Biochemist: The target is a phage tail X family protein from Pseudovibrio.

Its sequence is: MAELIEVDMDRPLDLICSRYYGHTKGSVEAVLNKNEHLVGIARMVPRGTKISMPVLGQNGTAATLKLWD

The starting minibinder is: SAKARLASELRTLFENAFVALRDARDDGDPDFARSVASATKHIGKRKIRAFTSDLRLQRRLDKRVDQAVDNALGGDERRAQRAADQALGIVMN

Here is the predicted structure of the unmutated complex.
Amino acid sequence: MAELIEVDMDRPLDLICSRYYGHTKGSVEAVLNKNEHLVGIARMVPRGTKISMPVLGQNGTAATLKLWD
Amino acid sequence: SAKARLASELRTLFENAFVALRDARDDGDPDFARSVASATKHIGKRKIRAFTSDLRLQRRLDKRVDQAVDNALGGDERRAQRAADQALGIVMN
């Protein structure tokens, strides 16, 4: 389930993702895909910005596709 | 109109992406740049598919989105803007 967070201090998106997920590759892309309003401000996300943090599994999505069902 | 709405949304997306990609190049952060580029392509193509089911139109627009993003990622801002303008022209035609 995606968690809604609020940025507590101006931070780059990669730092926000690193703190939230650890060192998971692909997290910035996954968050940007979920939050298109971040694309232009990702270098320094202002305090107060709300971000929907997706659950990361495979390639930053929680969905598992079953091709044989 | 649906055309005007898509053109506005793609313009905003490209403008935001071009700024973010320039900043990533200036900061020497290629992983961040690749993440922005990938997300921008995905978002743009999703908007195109919400606008039309015409496969030929989708392919024409997808190509311009890819060109805009790839040129911006490579630092060719003039070619990136030209591809973006071409995409907007296709939408409005």

Structural biologist: All structures and outcomes here are computed predictions, untested by experiment.

Biochemist: Binder A39, in helix 2, rests against target L32. Could A39E boost predicted binding?

Structural biologist: No, it likely reduces binding sharply. No reliable bound arrangement emerges, so I can only infer that a larger, charged side chain fits poorly against that leucine. The starting design remains the baseline.

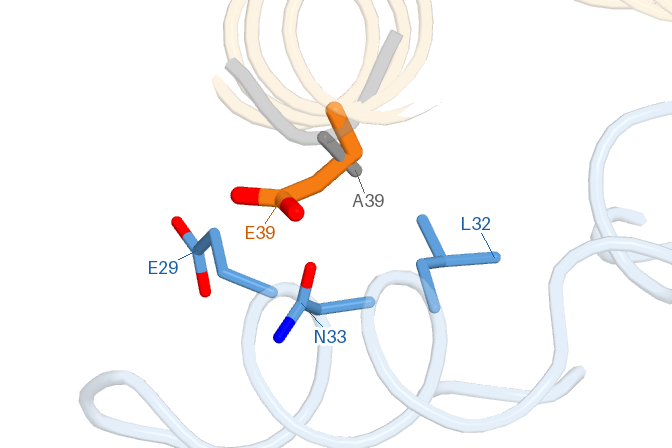
A39E is shown with the old side chain in gray, the new one in orange, and target E29, L32 and N33 in blue. Dashes in these pictures mark polar contacts in a single prediction; the text counts only contacts that most of the models share.

Biochemist: Binder S38, also in helix 2, touches and hydrogen-bonds to target E29. Is S38R predicted to bind more tightly or more loosely than the baseline?

Structural biologist: More tightly, by the prediction. Arginine lies against target E29 and forms a salt bridge with it, so pairing opposite charges probably helps. S38R joins the baseline.

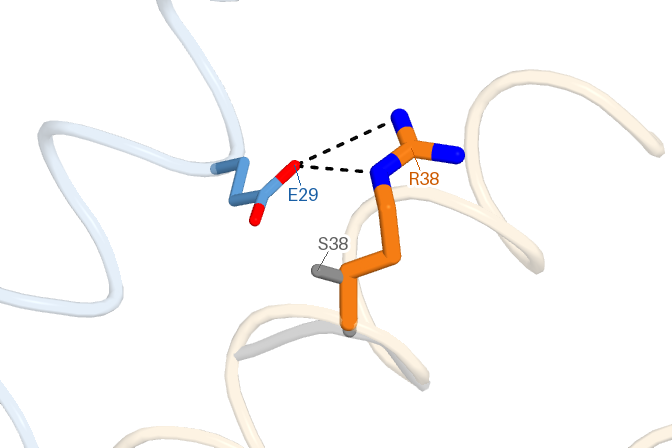
S38R is shown with target E29.

Biochemist: Binder A39 now touches target E29 and L32. If we make A39V, do we lose predicted affinity?

Structural biologist: Yes, predicted affinity falls steeply, again without a dependable model of the complex. Since both glutamate and hydrophobic valine fare badly, space is probably the constraint. Alanine stays.

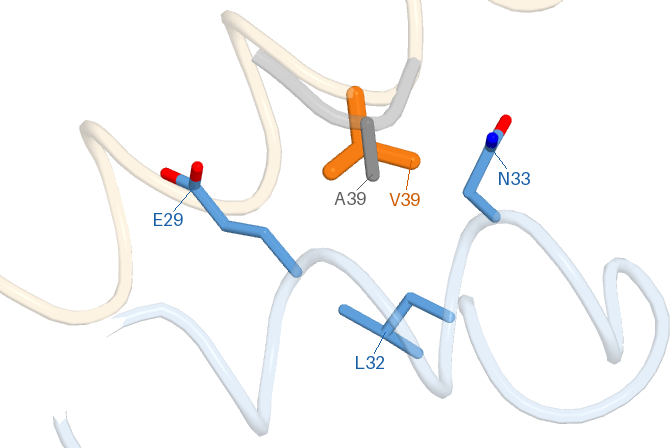
A39V is shown with target E29, L32 and N33.

Biochemist: Binder F32, in helix 2, nestles against target V28, A42 and R43. Could F32W strengthen modelled binding?

Structural biologist: No, it likely weakens it. Tryptophan keeps those partners and also reaches target L13 and D14. Elsewhere, binder D29 is no longer near the like charge of target D14, but binder A39 loses contact with target E29. The bigger ring may shift how the helix sits.

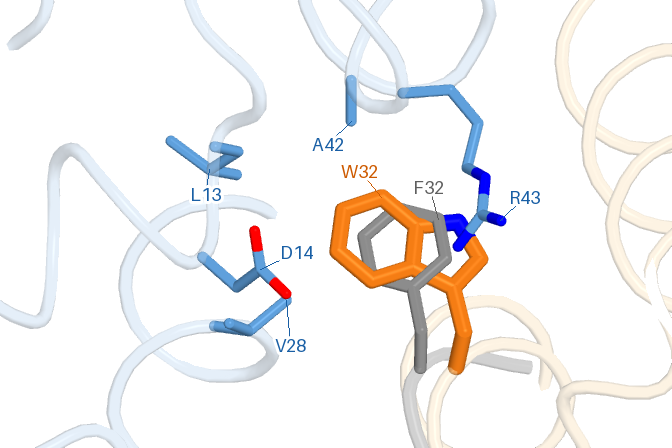
F32W is shown with target L13, D14, V28, A42 and R43.

Biochemist: Back to binder F32 and those same partners, then. Should we expect F32Y to be a tighter or a looser binder?

Structural biologist: Looser, as modelled. Tyrosine still meets target A42 and R43 but loses V28. Its polar hydroxyl may be unwelcome in this partly hydrophobic patch, so we keep phenylalanine.

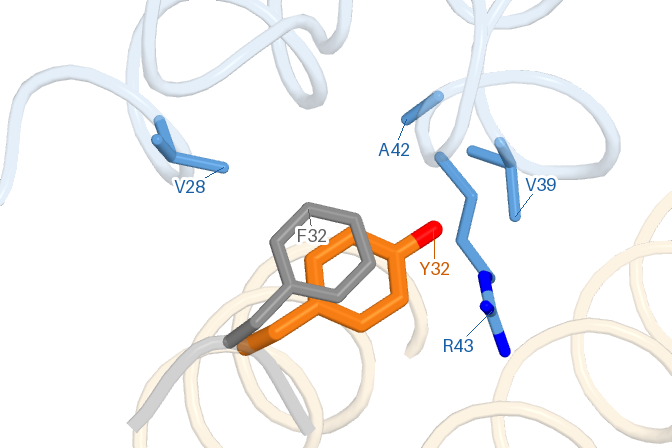
F32Y is shown with target V28, V39, A42 and R43.

Biochemist: Binder R38 has its salt bridge to target E29. Does R38Y cost us predicted affinity?

Structural biologist: Yes, computed affinity falls. Tyrosine touches target E29 and W68 and hydrogen-bonds to the backbone of target L65, while binder S35 gains a hydrogen bond to target E29. These apparently cannot replace the charge pair. Binder A39 also loses target E29, and binder R46 loses a salt bridge to target E36. Arginine stays.

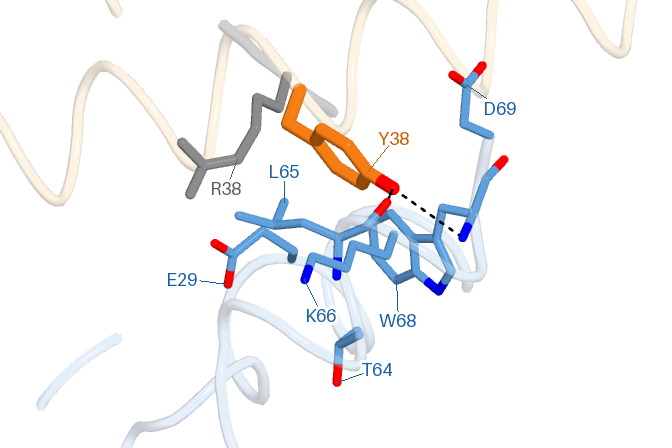
R38Y is shown with target E29, L65, W68 and nearby residues.

Biochemist: Besides that bridge, binder R46 in helix 2 hydrogen-bonds to the backbone of target N33. Could R46M improve predicted binding?

Structural biologist: No, binding likely stays level. Methionine makes no lasting contact with the target, which suggests that the arginine's interactions bring little net benefit. The baseline keeps R46.

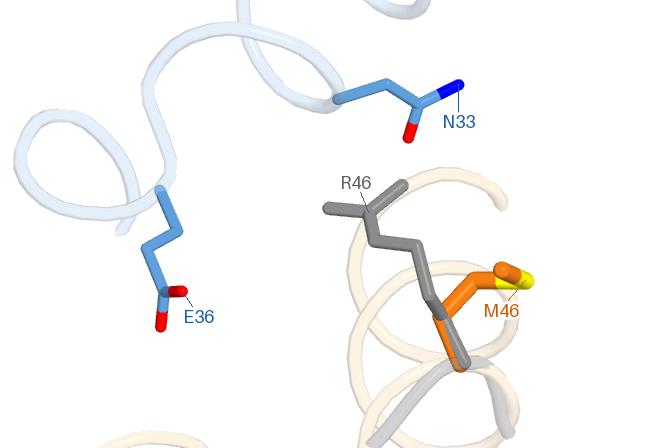
R46M is shown with target N33 and E36.

Biochemist: Binder V36, in helix 2, only grazes target L32 and V39. Is V36W modelled as tighter or looser than the baseline?

Structural biologist: Much looser, in the prediction. The binder cannot be placed with any certainty, so there are no contacts to interpret. Whatever room surrounds the valine is probably too small for tryptophan, and valine stays.

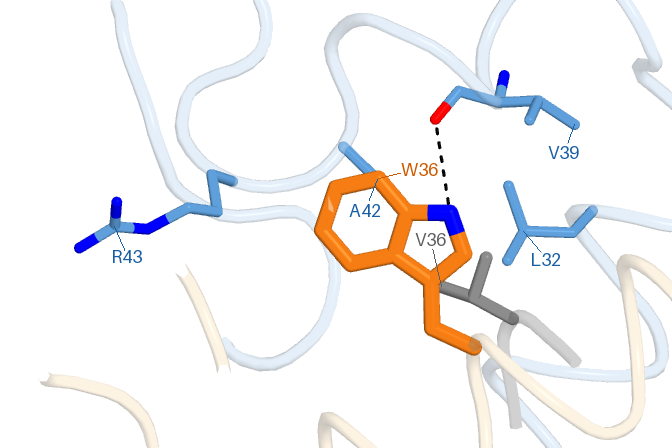
V36W is shown with target L32, V39, A42 and R43.

Biochemist: Binder R46 still reaches target N33 and E36. If we make R46Y, should we expect to lose affinity?

Structural biologist: Yes, expected affinity drops. Tyrosine finds no stable partner on the target, but neither does the tolerated methionine, so the contacts don't explain the difference. Perhaps the rigid ring is harder to accommodate. We keep R46.

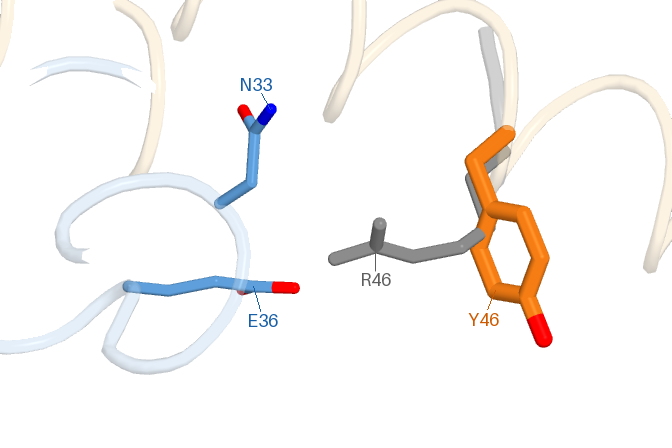
R46Y is shown with target N33 and E36.

Biochemist: In helix 1, binder D23 lies against target R43. Could D23T boost computed affinity?

Structural biologist: No, binding is likely about the same. Threonine also leans on target R43, suggesting that the aspartate's charge contributes little from where it sits. The mutation is not carried forward.

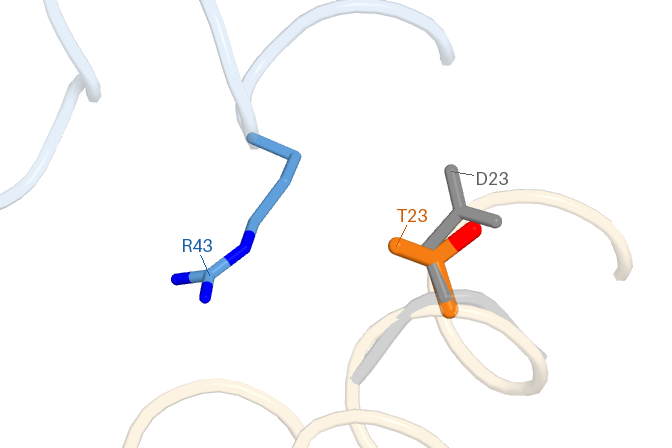
D23T is shown with target R43.

Biochemist: Binder N16, in helix 1, sits against target V39 and G40. Is the N16D variant predicted to be tighter or looser?

Structural biologist: Neither; predicted affinity roughly matches the baseline, which stays as it is. Aspartate keeps both contacts and is close to asparagine in shape, so the added charge seems to matter little.

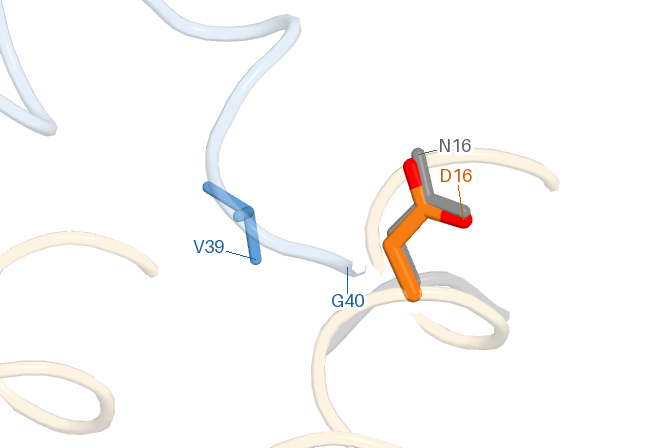
N16D is shown with target V39 and G40.

Biochemist: N16G removes the side chain touching those two target residues. Do we lose modelled affinity?

Structural biologist: No, we are predicted to gain it. Glycine only brushes target V39 and G40, while binder F32 picks up contact with target D14. Less bulk may let the binder settle better where the target's helix gives way to a loop. N16G joins S38R in the baseline.

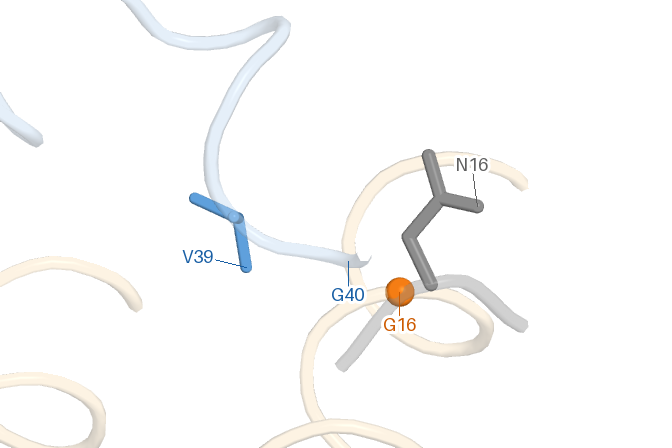
N16G is shown with target V39 and G40.

Biochemist: Returning to binder D23, against target R43, could D23E strengthen predicted binding?

Structural biologist: Yes, it likely does. Glutamate touches the same arginine, so the contacts alone don't account for the gain. Its extra length might place the negative charge more favorably, though it shows no salt bridge. D23E enters the baseline.

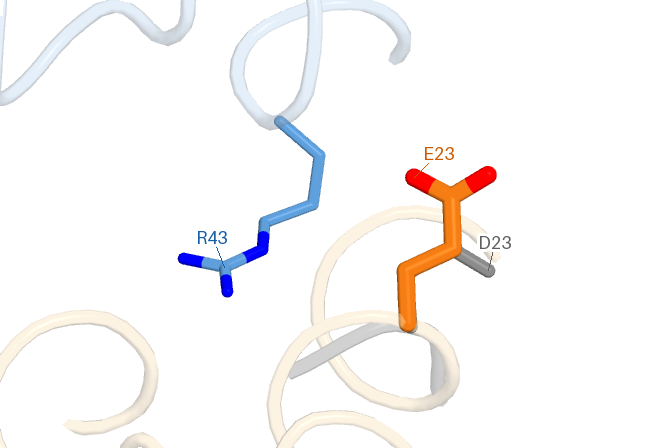
D23E is shown with target R43.

Biochemist: Binder G16 makes only glancing contact with target V39 and G40. Is G16I computed to bind more tightly or more loosely?

Structural biologist: Far more loosely, as computed. Isoleucine presses against target V39, and a salt bridge that the baseline makes between binder loop residue D29 and target R43 disappears. With glycine ahead of asparagine and aspartate, and isoleucine far behind glycine, branched bulk here probably holds the surfaces apart. Glycine stays.

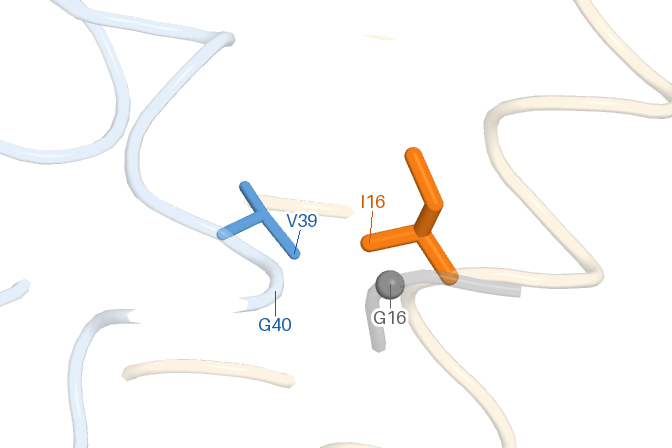
G16I is shown with target V39 and G40.

Biochemist: Binder A20, in helix 1, lightly touches target V39 and R43. If we make A20T, does predicted affinity fall?

Structural biologist: No, predicted affinity rises substantially. Threonine hydrogen-bonds to the backbone of target V39 and G40. Binder L13 also comes to rest on target V39, and binder V36 on target L32. The hydroxyl plausibly anchors helix 1 to exposed backbone and helps the hydrophobic surfaces close together. A20T joins the baseline.

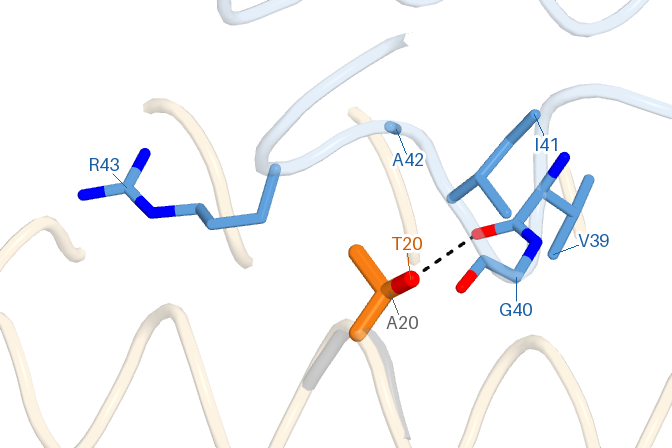
A20T is shown with target V39, G40, I41, A42 and R43.

Biochemist: One turn along, binder A24 just reaches target R43. Could A24Q boost modelled binding?

Structural biologist: No, it likely reduces binding. Glutamine still only skims target R43. Binder F32 gains contact with target L13, but binder D27 and D29 both lose target R43, including the salt bridge from D29. The longer side chain may disturb the acidic cluster around that arginine, so alanine stays.

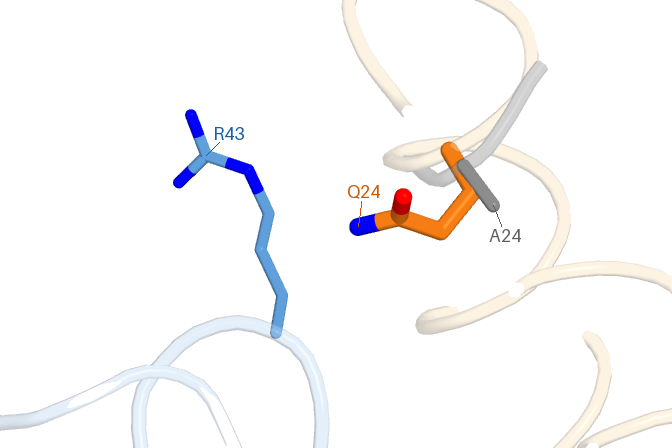
A24Q is shown with target R43.

Biochemist: Which variant ranks best overall?

Structural biologist: N16G/A20T/D23E/S38R, which is predicted to bind far better than the starting design and has a confidently modelled interface.

Its sequence is: SAKARLASELRTLFEGAFVTLREARDDGDPDFARSVARATKHIGKRKIRAFTSDLRLQRRLDKRVDQAVDNALGGDERRAQRAADQALGIVMN

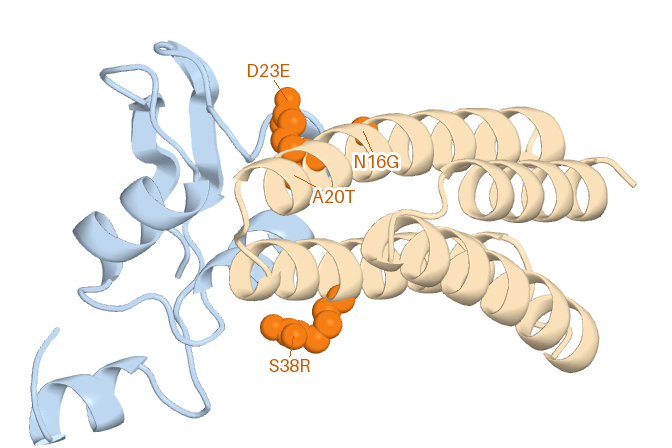
The whole final complex is shown with the target in pale blue, the binder in pale orange, and side chains that differ from the start as orange spheres.

Biochemist: What does this target want from a binder?

Structural biologist: Along binder helix 1, the predictions favor a close fit to target V39 and G40: glycine at 16 to leave room, and threonine at 20 to hydrogen-bond to the backbone. They favor glutamate at binder position 23 beside target R43, which forms salt bridges with binder D27 and D29.

On binder helix 2, they favor phenylalanine at 32 against target V28, A42 and R43, compact hydrophobic residues at 36 and 39 against target L32, and arginine at 38 to pair with target E29. Binder R46 and K47 both pair with target E36, though methionine serves about as well at 46, and K47 is untested.

The predictions disfavor larger rings at binder position 32, tyrosine at 38 or 46, and glutamine at 24. Above all, they argue against added bulk at binder positions 16, 36 and 39, where the two proteins seem to need to sit close together.